Minibinder variants against a Williamsia DUF3263 domain-containing protein

The target was a DUF3263 domain-containing protein from Williamsia.

Target sequence: MTITGNDLPAGHLEILDFARRWYPYGGGTAEDILVEFGIAEREYFRRLSDILDGNEAADVDRSTFAAMKQVAADRLAT

Starting binder sequence: SLVLPPQNEEELQALILILLREYREEVAEIERISREKGHSEEETQDAIRAARKLLAKLIRAVLDALEAN

Modelled complex:
């Protein structure tokens, strides 16, 4: 379930915006993900991976897309 | 009153929103006290970081409680 605006959890755009900010730094801390989204870090990276596999990341340039996918894969592997 | 574990997604989100509201009120109180006492920016940010860590722990606990049900 997703709650938008001032609520948590946030929608797909908020998940992508957070990933765009933090992918160079490992994708974000569990603490920040809990506070920003109200979900566990594994669930966040599962949702990010699903979003990247869909249409909603179409305007992300190829190198950023590949880096975000790698970060999500790394975080989900642990 | 008593805090019961969430039984579904709706109750989970209501609890998280309550925790967020309480956190925002705590931060406002920290900032008010910091102005009154003349705390440094570092002291103020340390207190806010502690409140943020507590919020994360509480959200984790609520998430874990739903899974246990």
């Amino acid at each position: 379930m997703t709650i938008t605006g001032n609520d948590l959890p946030a929608g797909h755009l908020e998940i992508l915006d957070f990933a765009r900010r933090w992918y160079p730094y490992g994708g974000g801390t569990a603490e920040d993900i809990l506070v920003e989204f109200g979900i566990a870090e594994r669930e966040y990276f599962r949702r990010l991976s699903d979003i990247l596999d869909g249409n909603e990341a179409a305007d992300v340039d190829r190198s950023t897309f590949a880096a975000m996918k790698q970060v999500a894969a790394d975080r989900l592997a642990t | 009153s008593l805090v019961l574990p969430p039984q579904n997604e709706e109750e989970l989100q209501a609890l998280i929103l309550i925790l967020l509201r309480e956190y925002r009120e705590e931060v406002a109180e920290i900032e008010r006290i910091s102005r009154e006492k003349g705390h440094s920016e570092e002291e103020t940010q340390d207190a806010i970081r502690a409140a943020r860590k507590l919020l994360a722990k509480l959200i984790r606990a609520v998430l874990d409680a739903l899974e246990a049900n």

However plausible they seem, all structures and binding effects described here were computed, not measured.

The first mutant, R52->Y, brought a large predicted loss in complex formation relative to the starting binder, which served as the template. In the binder's second helix, R52 had formed salt bridges with target D32 and E36 and rested against target V35. Tyrosine has no positive charge to offer these acids, which may be why the mutant could not be placed reliably on the target.

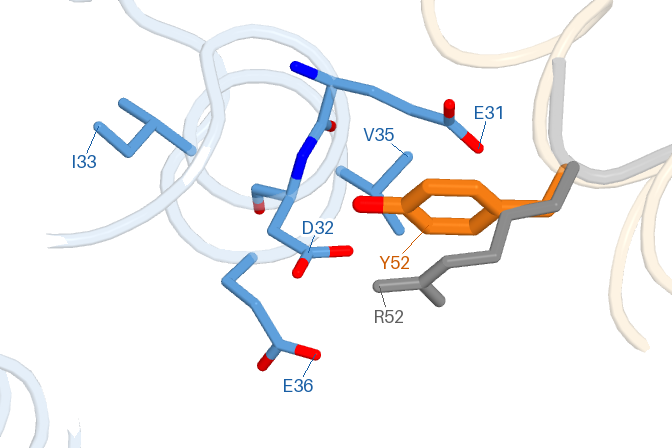
R52->Y laid onto the template's pose, with the old side chain in gray, the new one in orange and target E31, D32, V35 and E36 in blue. The close-ups each come from a single predicted structure, whose polar contacts are dashed; the description keeps to bonds found in a majority of the models.

R52->Y/I59->V/L63->P left the predicted hold on the target far looser than the template's. Besides removing the arginine, it altered I59, which had touched target L34 and G38, and L63, which had touched target I39. No dependable pose emerged. Proline may have disrupted the second helix, but its share of the loss could not be separated out.

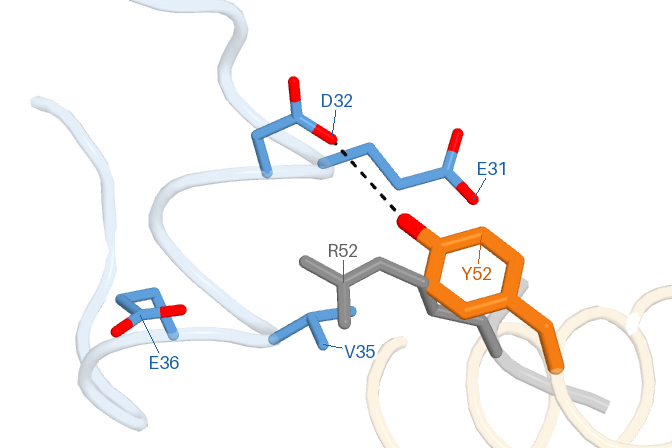
The R52->Y substitution beside target E31, D32, V35 and E36.

The R52->K form was predicted to perform worse than the template, and its binding position was uncertain. Lysine kept the positive charge, and the penalty was smaller than with tyrosine. In this template, arginine's longer reach and broad guanidinium group may have been better at spanning target D32 and E36.

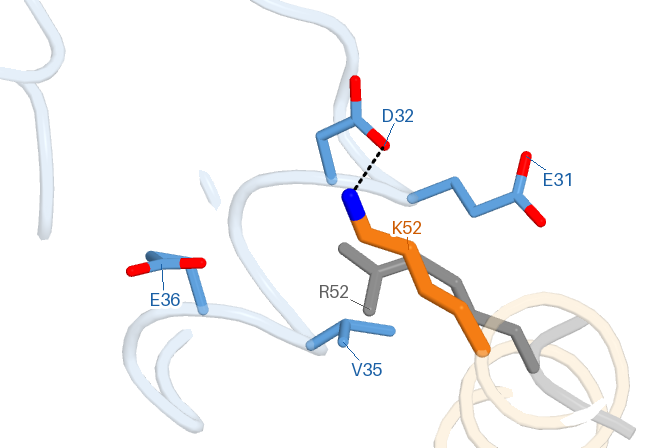
R52->K with target E31, D32, V35 and E36.

For E9->I/R52->Y/A56->F, predicted affinity fell steeply. Binder E9, in the first helix, had lain against target M1, and binder A56, in the second, against target E31 and L34. The new contacts could not be assigned with confidence. Since R52->Y alone had already caused a large loss, this mutant said little about the other two substitutions.

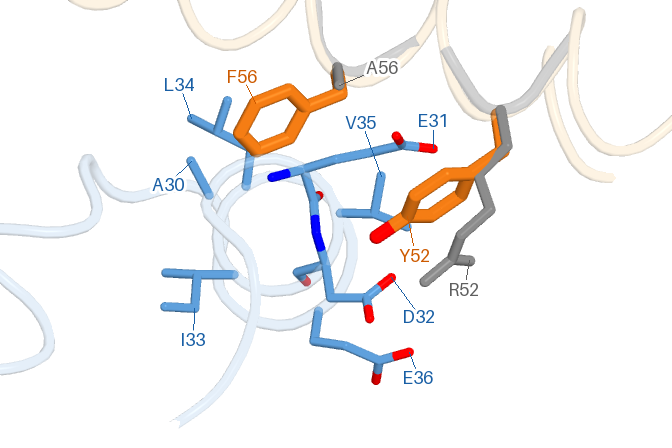
R52->Y/A56->F superimposed on the template's pose, near target E31, D32, L34, V35 and E36.

Compared with the template, the binder carrying Q13->Y showed a large loss of predicted affinity. Q13, in the first helix, had leaned on target I3. An aromatic ring might seem a good partner for isoleucine, yet no convincing complex was obtained. The rigid ring may have fitted poorly where the slimmer, flexible glutamine had sat.

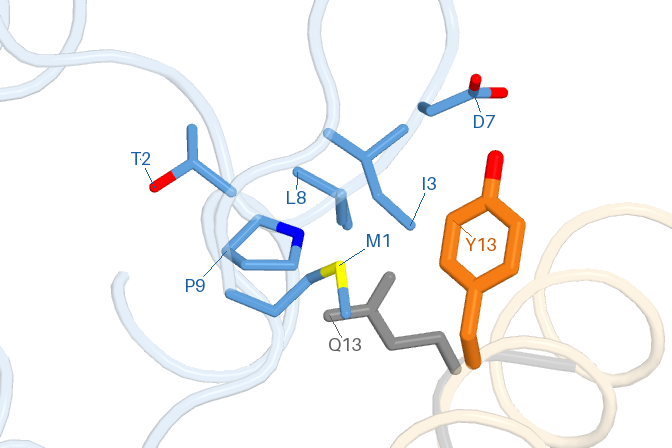
Q13->Y on the template's pose, with target M1, T2, I3, D7, L8 and P9.

The computed consequence of R60->W was a large loss in complex formation. Binder R60, in the second helix, had only grazed target L34, A40 and E41, so its old contacts did not explain the result. Tryptophan's bulk may have been hard to accommodate, but there was no trustworthy pose in which to check this.

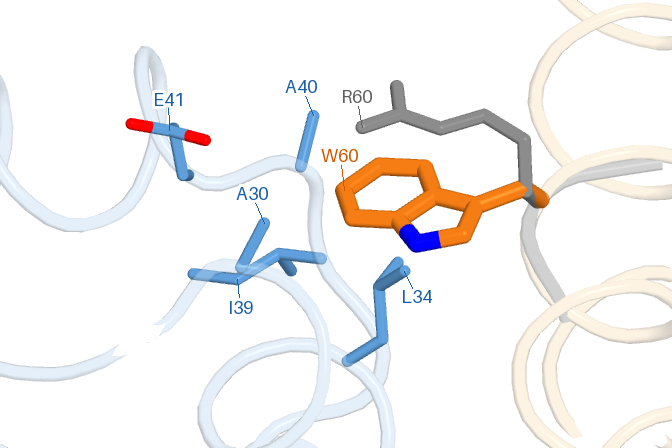
R60->W overlaid on the template's pose, near target L34, I39, A40 and E41.

Q13->R loosened the modelled hold on the target, though less than tyrosine had at the same position. It replaced the glutamine next to target I3 with a longer, charged side chain, whose contacts remained unresolved. Arginine's flexibility may have made it less disruptive than a ring.

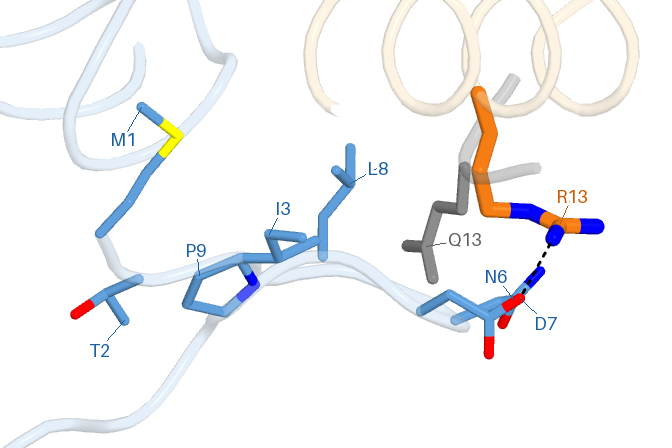
Q13->R among target M1, I3, N6, D7 and L8.

The R52->F/K53->E/A56->L form performed far worse than the template in the prediction and had no well-defined pose. It removed the positive charges that had paired with target D32 and E36 (from binder R52) and target E31 (from binder K53). It also put an acid near that acidic patch and enlarged binder A56. Lost attraction, repulsion and crowding could each have contributed.

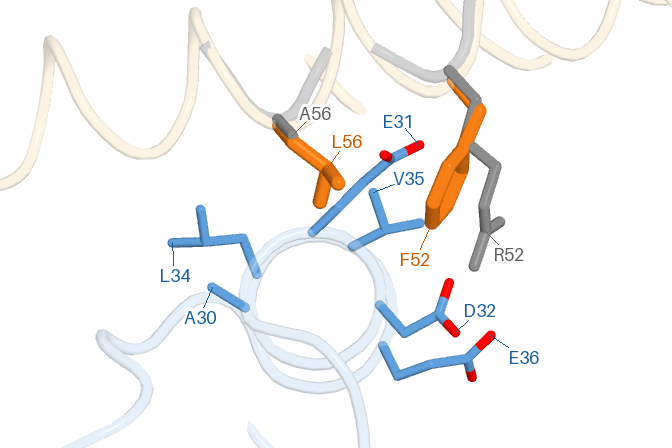
R52->F/A56->L laid onto the template's pose, with target E31, D32, L34, V35 and E36.

For A56->R, expected affinity dropped sharply. Arginine might in principle have paired with target E31, but no reliable complex was found. The alanine's methyl group had sat directly against target E31 and L34, suggesting that the helices approached too closely here to admit a long side chain.

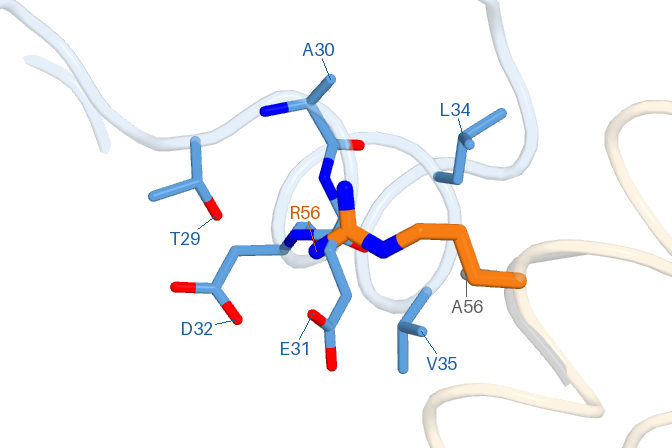
A56->R on the template's pose, beside target A30, E31, D32, L34 and V35.

The binder carrying E9->M showed a large predicted loss of affinity relative to the template, and its placement was uncertain. The contact between binder E9 and target M1 did not account for this, since methionine could also offer a packing surface.

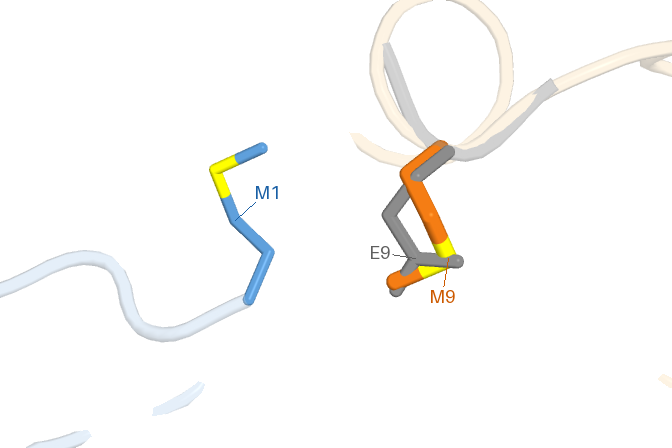
E9->M superimposed on the template's pose, next to target M1.

Q13->E/A56->L/L63->I resulted in a large loss in predicted complex formation. The original side chains had met target I3, target E31 and L34, and target I39, respectively, and their replacements could not be located reliably. Crowding by leucine at binder position 56 would be consistent with A56->R, although no substitution was isolated here.

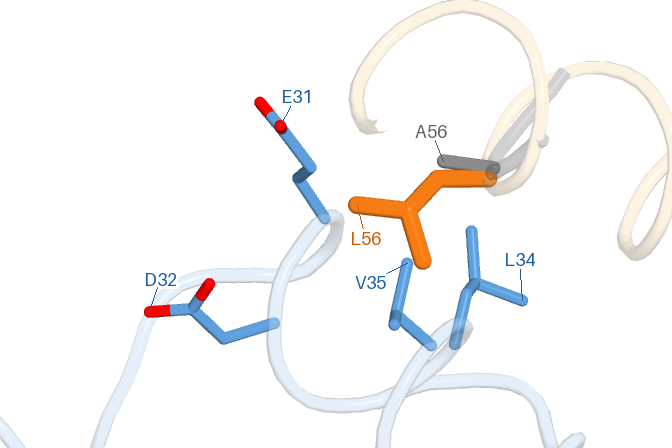
A56->L overlaid on the template's pose, with target E31, D32, L34 and V35.

R52->F left the computed hold far looser than the template's, with no credible binding geometry. Phenylalanine could in principle cover target V35, but it could not replace the salt bridges to target D32 and E36. Both aromatic residues had now fared worse than lysine, pointing to a need for positive charge at this position.

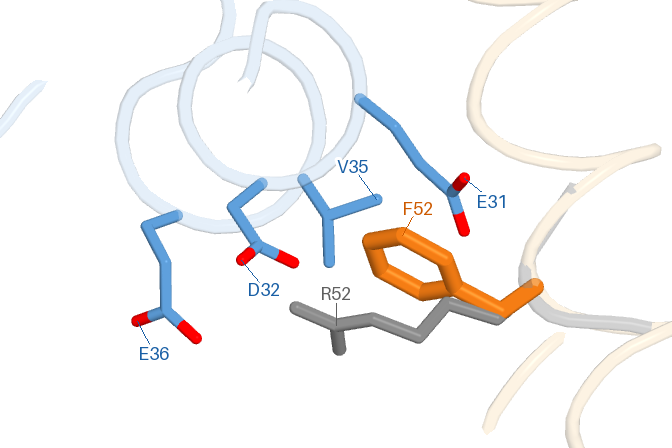
R52->F laid onto the template's pose, near target E31, D32, V35 and E36.

The E9->D form was predicted to bind less well than the template, which was still the starting binder. Aspartate shortened the side chain that had reached target M1, and the pose became uncertain. The loss was milder than with methionine, so keeping the acid may have helped, though the contacts did not show why.

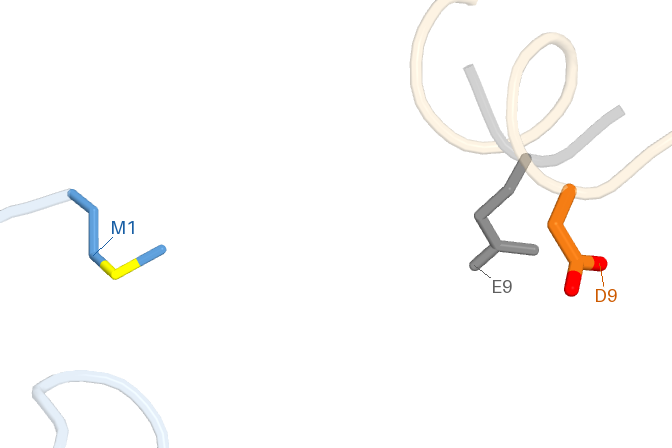
E9->D beside target M1.

For L20->Q, predicted affinity rose greatly. In the first helix, L20 had rested against target L8. With glutamine, the binder shifted its pose and Q20 formed a hydrogen bond to the backbone of target V35. An amide can satisfy an exposed backbone group as leucine cannot, and this directional bond may have helped fix the binder in place. This mutant became the template.

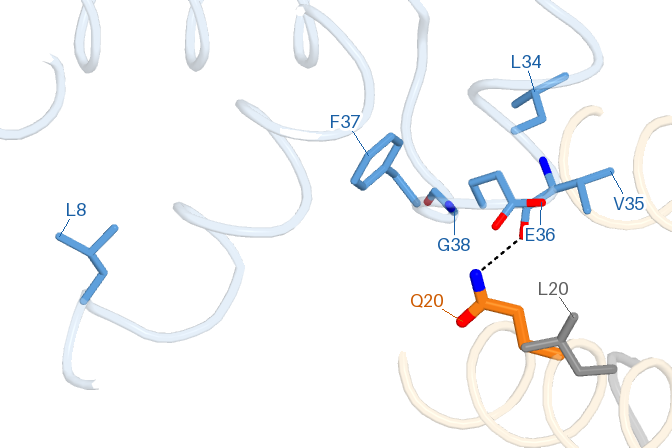
L20->Q with target L8, L34, V35, E36, F37 and G38.

Compared with the new template, the binder carrying Q20->K/L55->E/I59->V showed a large loss of modelled affinity and could not be positioned with confidence. Lysine removed the amide that had bonded to the backbone of target V35. Glutamate put a charge where binder L55, in the second helix, had covered that same valine, and V59 offered less bulk toward target L34 and G38. Either new charge was a plausible cause, but neither was tested alone.

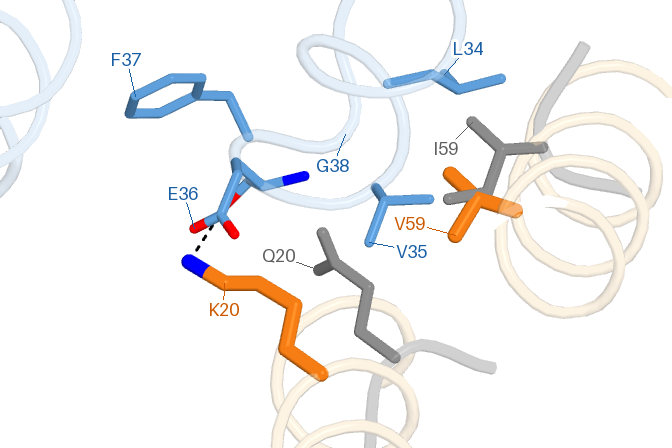
Q20->K/I59->V near target L34, V35, E36, F37 and G38.

L55->M/I59->V/R60->L made no appreciable difference to predicted complex formation. Binder M55 kept the contact with target V35, and V59 kept those with target L34 and G38. Binder R60 had lain against target L34 in this template, whereas L60 only brushed it, and the Q20 hydrogen bond was also lost. The conservative hydrophobic replacements appeared tolerable, but the contacts did not reveal what made up for the missing bond. The substitutions were not carried forward.

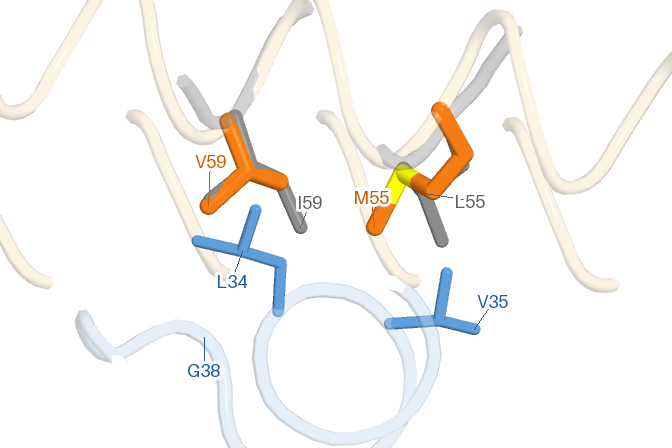
L55->M/I59->V with target L34, V35 and G38.

Against the target, the R52->K/L55->Y/L63->I form was predicted to perform better than the template. Binder K52 kept the salt bridge to target D32, lost the one to E36, and lay along target E31, D32 and V35. Y55 made only glancing contact with target V35, where leucine had packed, and I63 touched target I39, where leucine had touched both I39 and A40.

Elsewhere, binder Q20 gained a hydrogen bond to the backbone of target E36 and a contact with G38, while binder I59 now reached target V35. The combination may have let the binder settle more snugly around the end of the target helix. No single substitution could be credited, and R52->K alone had been unfavorable in the starting binder, so its effect seemed to depend on context. All three were carried forward with Q20 as the new template.

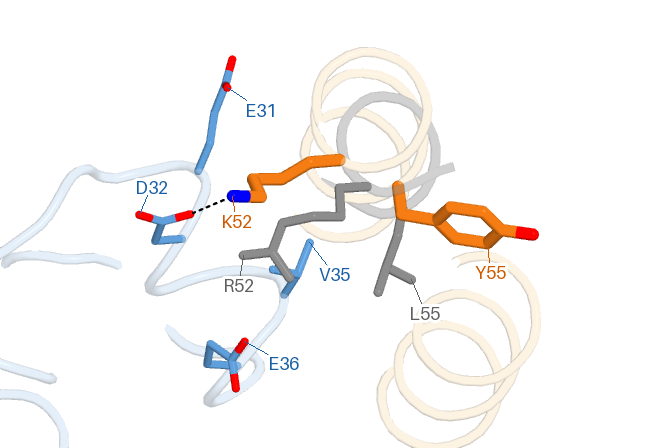
R52->K/L55->Y beside target E31, D32, V35 and E36.

For Q20->K/K52->F/K53->E, predicted affinity fell far below the template's, and no reliable pose remained. The mutant gave up the glutamine bonded to the backbone of target V35 and E36, as well as the lysine paired with target D32. Binder K53 had scarcely reached target E31, but a glutamate there could still have been repelled. The individual effects could not be separated, and the template was kept.

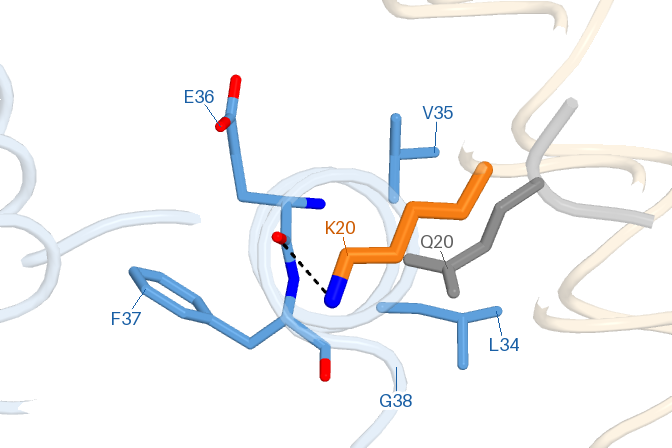
Q20->K with target L34, V35, E36, F37 and G38.

The best design overall was L20->Q/R52->K/L55->Y/L63->I, which had a confidently modelled interface and was predicted to bind far better than the starting binder.

Final binder sequence: SLVLPPQNEEELQALILILQREYREEVAEIERISREKGHSEEETQDAIRAAKKLYAKLIRAVIDALEAN

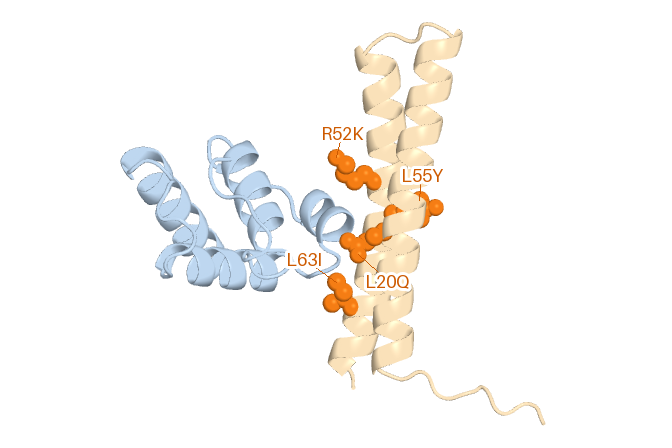
The whole final complex, with the target in pale blue, the binder in pale orange and the side chains that differ from the start as orange spheres.

The predictions favored a binder that gripped the target's helical stretch from E31 to F37 and the following loop from G38 to A40. On the binder's first helix, they favored glutamine at position 20 to hydrogen-bond to the backbone of target V35 and E36, flanked by I16 against target G38 and Y23 against target V35. On the second helix, they favored a positive side chain at 52 facing target D32, a small alanine at 56 against target E31 and L34, and aliphatic residues at 59 and 63 to cover target L34, V35, G38 and I39. Binder R60 added contact with target L34, while position 55 accepted methionine or tyrosine in combination with other changes.

The predictions argued against aromatic residues at binder position 52, larger side chains at 56 and tryptophan at 60. They also favored keeping binder E9 and Q13, although these were varied only in the starting binder and were not among the final contacts. Lysine at 20, glutamate at 53 or 55 and proline at 63 appeared only in combinations with large predicted losses, so the case for avoiding each of them was less direct.